The target is a DUF4440 domain-containing protein from Actinomycetota: MGEPDRDAALLIAEQRLQEAQRNGDVAELDRLLDDRLVAIGPDGTRFSKADDLEGYRSGGSVVDELTQESLESLVVGTTGVTFVVCRVTGRFGGVPLTARLRYTRTWAFGADVGWRIVAAQLTVVG

The starting design is a 63-residue minibinder: SKLIGFEVTYKIKSPERLAEFERLVEELKAADSIEERARISDEIRAVVGDGDEYIIIVLPPIV

Structure prediction before any mutation:
Amino acid sequence: MGEPDRDAALLIAEQRLQEAQRNGDVAELDRLLDDRLVAIGPDGTRFSKADDLEGYRSGGSVVDELTQESLESLVVGTTGVTFVVCRVTGRFGGVPLTARLRYTRTWAFGADVGWRIVAAQLTVVG
Amino acid sequence: SKLIGFEVTYKIKSPERLAEFERLVEELKAADSIEERARISDEIRAVVGDGDEYIIIVLPPIV
């Protein structure tokens, strides 16, 4: 797959991620998250793919609404980056949240598996 | 139900409401179940009044 085709595939992968998050679709999240994932939360706390998936499985992460406000992307070879602002309404760890979250997500492309997230960092913008 | 991280920002206009809000936030931090945190969150919502603002984030939110 050439780089322009990877650009289009990355945007599709980002939308698959957001739809999976809206639906709590753990099987799809498992496909989109690399086992090596490192995520950094707004307070600097580090969390893993296992932590993220457990949130959905336990009922601790419930997304009631997730609306994309912006998306920018770039692809360099087999590395992709998405820059996203989303408005979220939900409950996390049992605590209600309505906020705008800004993400940088770093994706790696594999010929057999497509795009998977290997790193993410988020902050609160409102 | 493990808390990995916790962030709170707030502006509470009444001294009485501020004292109760801060007490409830400490109880929320100490809670160790989803159900307990949900109940305390309801109590926090009941304490705040017009013009009060707060955001509480328990980590991890989502990737």

The binder's C-terminal tail, residues 60 to 63, lies in a site that mixes hydrophobic target residues (L37, F47, F92) with polar ones (Q21, D52, R105). Its second helix and second strand meet the target around G93 to L97. All structures and binding effects here are computed predictions; none is measured.

## Design 1: I62V+V63Q

In the tail, I62 touches target Q21, Y56 and F92, while V63 sits among target L37, F47, D52 and I117. Following I62V+V63Q, the complex is predicted to be far less stable. No reliable pose emerges, so contacts cannot explain the loss.

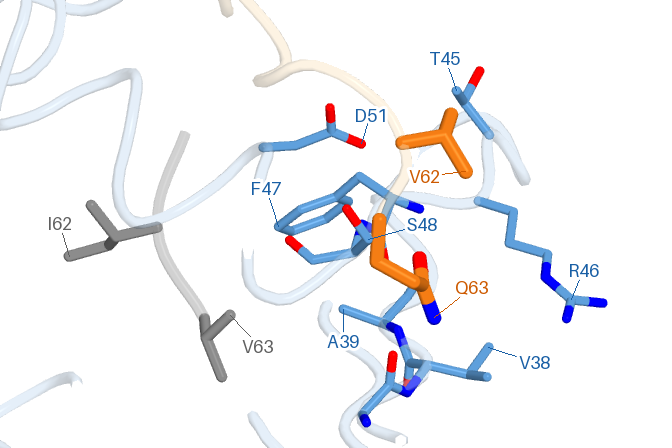
I62V+V63Q overlaid on the earlier pose, with old side chains gray, new ones orange, and target residues, including L37, A39 and F47, blue. Throughout, dashed lines are the polar contacts of just the one model drawn; the discussion ignores those that don't recur across predictions.

## Design 2: I57K

I57, on the second strand, rests against target L97 and V124. The predicted effect of I57K is much weaker binding. Lysine only grazes L97, suggesting that a charged side chain suits this hydrophobic patch poorly.

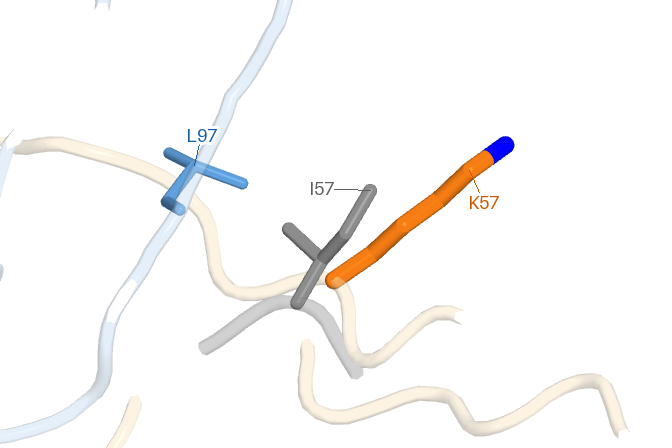
I57K beside target L97, with the old binder overlaid on the new pose.

## Design 3: R37E+P60S

R37, on the second helix, hydrogen-bonds to the target's G93 backbone and touches its V95; P60 meets target F47 and D51. With R37E+P60S, binding is expected to be far worse. The binder cannot be placed reliably, and the charge reversal cannot be separated from the loss of proline.

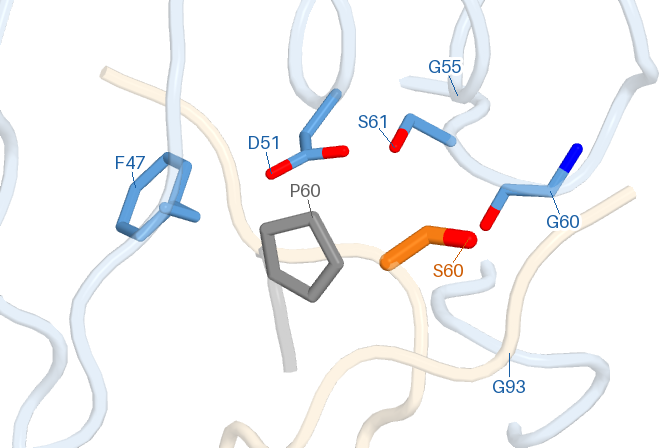
P60S near target F47 and D51.

## Design 4: R37A

This edit trims the arginine that reaches target G93 and V95. Variant R37A is predicted to lower affinity sharply. Alanine hardly reaches either residue, and losing the side-chain hydrogen bond is the probable cause.

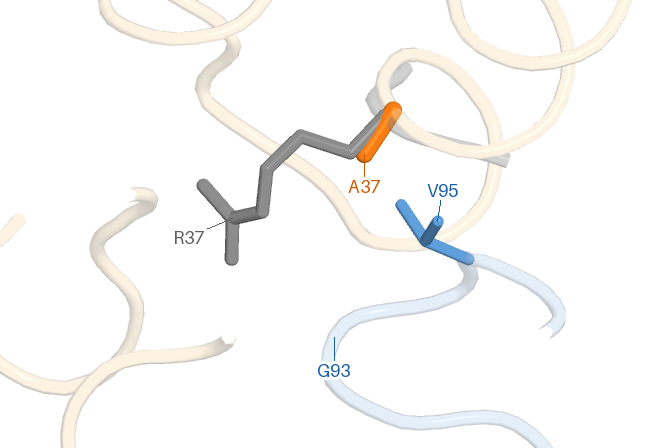
R37A beside target G93 and V95.

## Design 5: A38N+I62T

A38, on the second helix, grazes target G94, while I62 lies against target Q21, Y56 and F92. The expected effect on affinity is strongly detrimental. Yet N38 hydrogen-bonds to the target's G59 backbone, and T62 to target D52 and Y56. These bonds may not repay the lost hydrophobic packing; binder R45 also approaches the like-charged target R91.

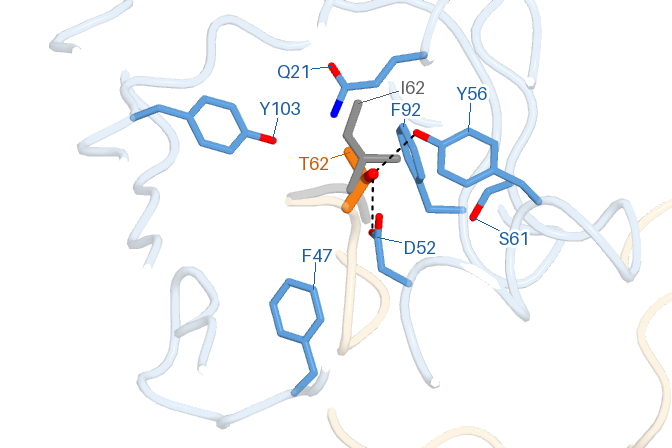
I62T among target D52, Y56 and F92.

## Design 6: S41L+V63A

S41, on the second helix, touches target P96, and V63 occupies the pocket at target L37 and F47. Following S41L+V63A, the modelled complex is much less stable. There is no dependable pose. Alanine may underfill the pocket, but S41L could also contribute.

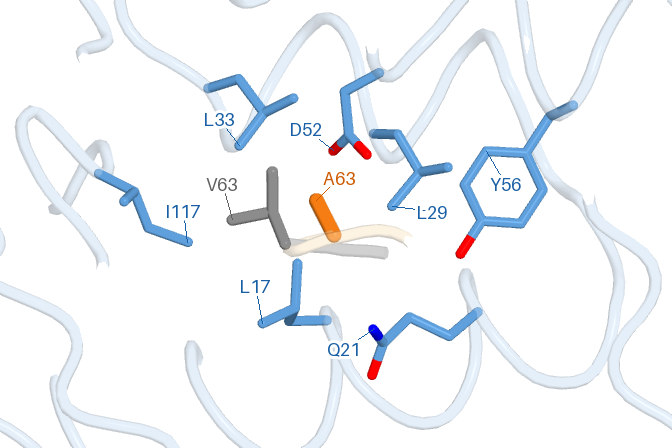
V63A near target Q21, L33 and I117.

## Design 7: R37H+V63Q

These edits replace the arginine bonded to target G93 and the valine in the pocket. Their expected effect is far weaker binding. The pose is uncertain, as in the earlier design containing V63Q, although neither isolates that edit.

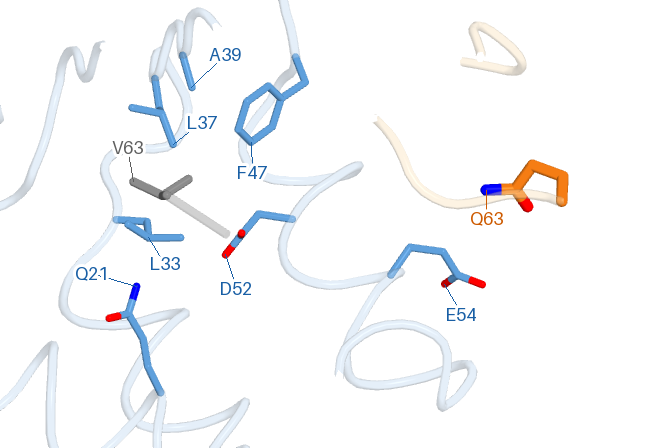
V63Q overlaid on the earlier pose, near target L37, F47 and D52.

## Design 8: I4M+I56L

I4, on the first strand, touches target D51; I56, on the second, touches target V95. This variant is expected to bind about as well as the start. L56 keeps its contact, while M4 only brushes target T45 and D51. These conservative swaps seem tolerated, but are not carried forward.

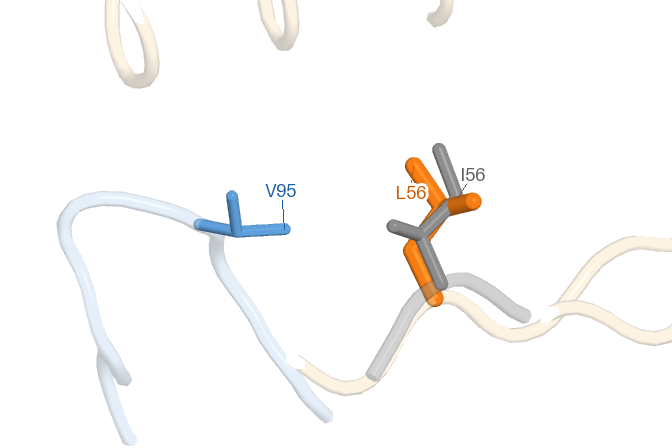
I56L beside target V95.

## Design 9: V63I

V63 contacts target L37, F47, D52 and I117, and its backbone hydrogen-bonds to target Q21, D52 and R105. Variant V63I is predicted to enhance affinity. Isoleucine keeps those bonds and trades target I117 for L33 and A39, so the extra carbon probably fills the pocket better. This becomes the best design so far.

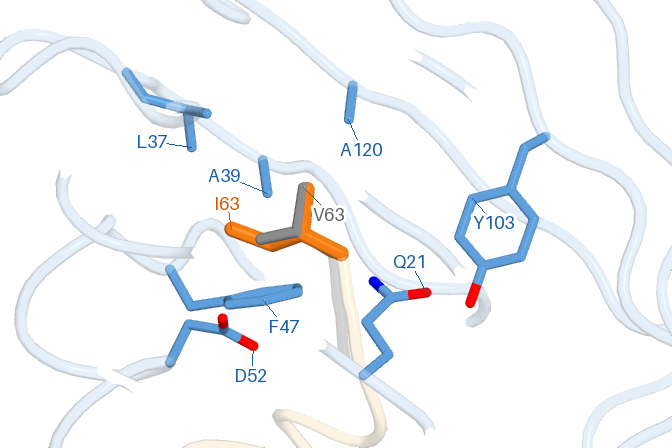
V63I among target L37, A39 and F47.

## Design 10: P60N+P61Y

In the V63I design, P60 rests on target F47 and D51, while P61 skims target F47, S61, F92 and L122. The computed effect of replacing both is strongly detrimental. N60 meets target G93, Y61 meets target D51, and binder I62 loses target Q21. Removing both prolines may loosen the tail.

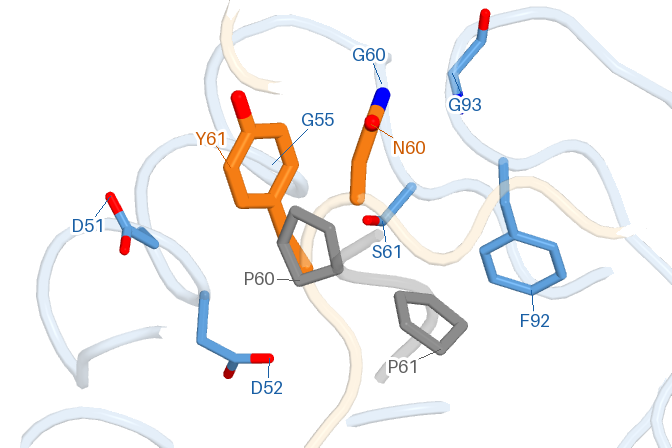
P60N+P61Y near target D51 and G93.

## Design 11: P61Y

Here only P61, with its light contacts around target F47, is replaced. Following P61Y, the complex is predicted to be less stable. Tyrosine lies along target G41 to D43, T45 and F47, and hydrogen-bonds to D43. However, the pose shifts and binder F6 loses its backbone bond to target D43, which may outweigh those gains. The milder loss suggests that P60N added harm in design 10.

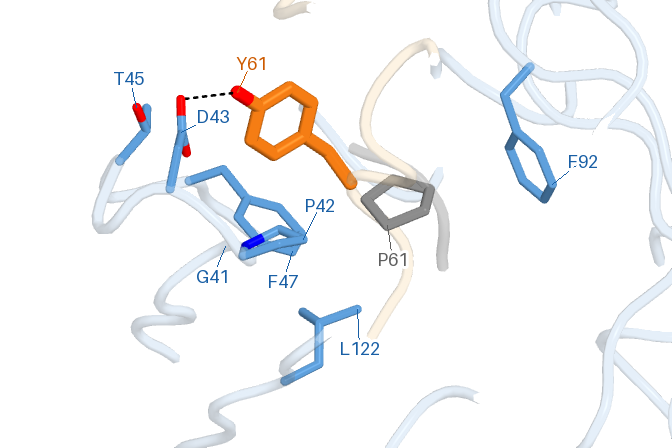
P61Y beside target P42, D43 and F47.

## Design 12: P60G+I62M

P60 contacts target F47 and D51; I62 now touches target Q21, L66 and F92. The predicted effect of P60G+I62M is stronger binding. Methionine keeps the same partners, glycine just brushes target F92, and binder K2 gains a salt bridge to target D51 and a hydrogen bond to the target's R46 backbone. Added flexibility may let the binder settle differently, though neither edit can be credited alone. Both join V63I in the best design so far.

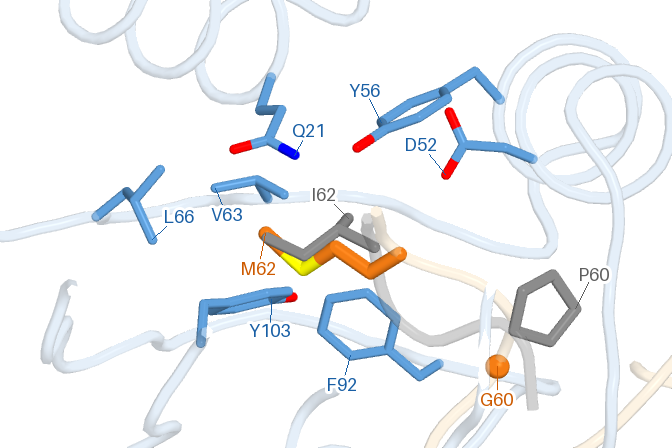
P60G+I62M near target Q21, L66 and F92.

## Design 13: I34Y+G60Q

I34, on the second helix, covers target G60 and G93, while the binder's own G60 makes little contact. This variant is expected to bind worse. Y34 hydrogen-bonds to target S58, and Q60 to target G60, S61 and G93. The added bonds do not explain the decline; lost packing by binder K2, I4 and R37 might.

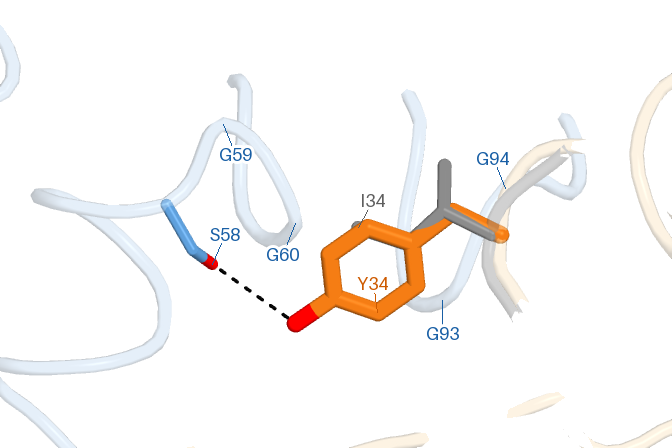
I34Y beside target S58, G60 and G93.

## Design 14: L3F+R37Q

L3, in a loop, grazes target T45 and G93; R37 bonds to target G93 and leans on target V95. Variant L3F+R37Q is predicted to lower affinity greatly. F3 remains peripheral, and Q37 touches G93 without the hydrogen bond. That echoes R37A, although L3F may contribute.

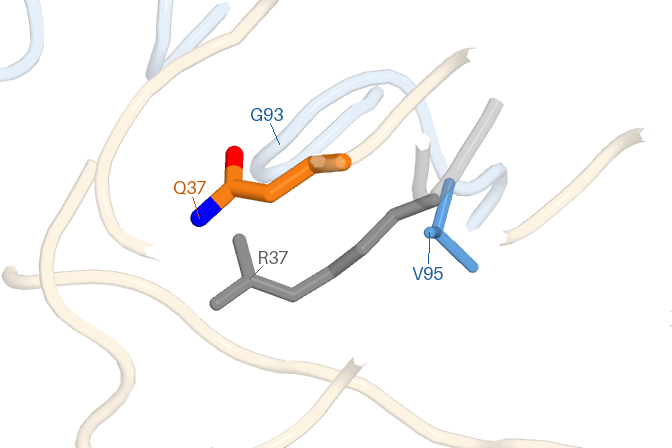
R37Q beside target G93 and V95.

## Design 15: A38G+P61N

A38 now touches target G94, while P61 contacts target F47 and D51 and bonds through its backbone to target S61. The expected effect on affinity is detrimental. G38 scarcely reaches G94, N61 meets target F92 instead, and binder K2 loses its salt bridge. Lost packing or a looser backbone at either position could be responsible.

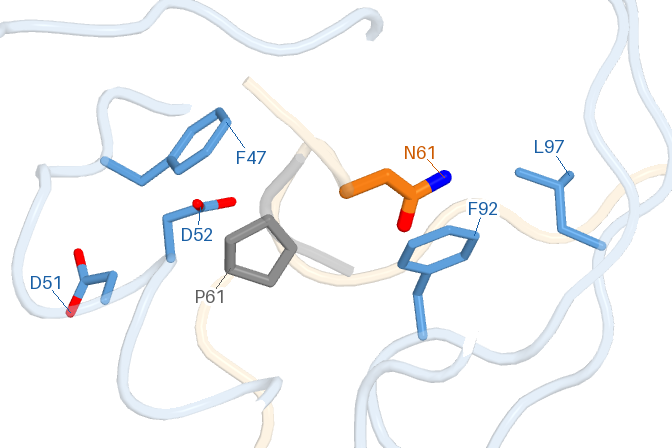
P61N near target F47, D51 and F92.

## Design 16: G5Y+M62F

G5, on the first strand, hardly touches target P42 and D43; M62 contacts target Q21, L66 and F92. Following G5Y+M62F, the modelled complex is more stable. Y5 lies against target P42, D43 and V124, while F62 keeps methionine's partners and adds target V63, V88 and L101. Both rings plausibly fill spare space, though their shares are unknown. This becomes the best design so far.

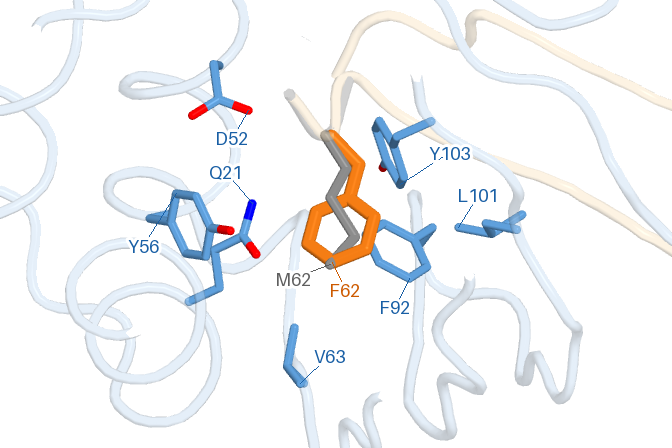
M62F among target V63, F92 and L101.

## Design 17: L28Q

L28, on the first helix, only skims target V95. The computed effect of L28Q is weaker binding. Glutamine also skims V95, and binder K2 loses packing against target D51. These contacts explain little; leucine may instead support the binder's own fold.

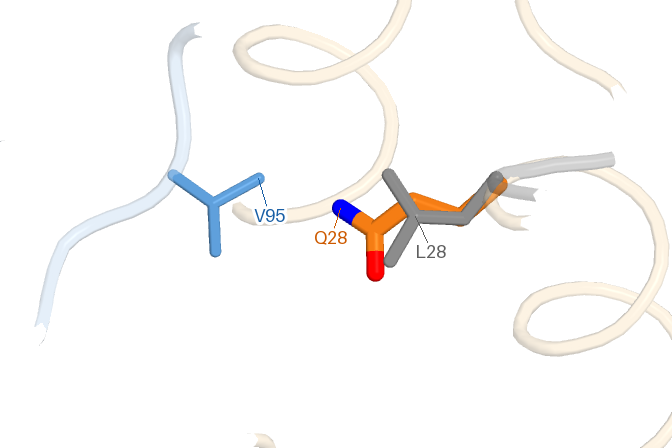
L28Q beside target V95.

## What this target wants

The best design overall is design 16, which carries G5Y+P60G+I62F+V63I and is predicted to bind far better than the start: SKLIYFEVTYKIKSPERLAEFERLVEELKAADSIEERARISDEIRAVVGDGDEYIIIVLGPFI

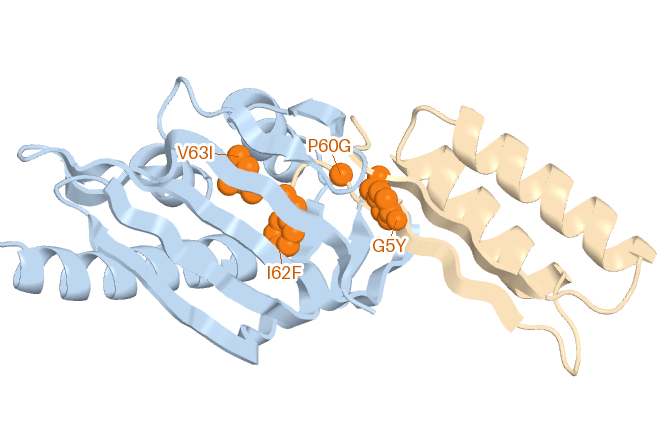
The final complex, with the target pale blue, the binder pale orange, and side chains that differ from the start as orange spheres.

The predictions favor a hydrophobic binder tail whose backbone hydrogen-bonds to target Q21, D52 and Y103. Isoleucine at binder position 63 is the only gain isolated by a single edit. Phenylalanine at 62 is favored together with tyrosine at 5, and glycine at 60 also arrives as part of a pair.

Elsewhere on the binder, they favor keeping proline at 61, hydrophobic side chains at 57 and 28, and arginine at 37 to reach the target's G93 backbone. They argue against a charge at 57, tyrosine at 61 and, on the evidence of paired edits, smaller or polar side chains at 62 and 63. Extra hydrogen bonds alone are a poor guide here: several designs gain them and are still predicted to bind more weakly.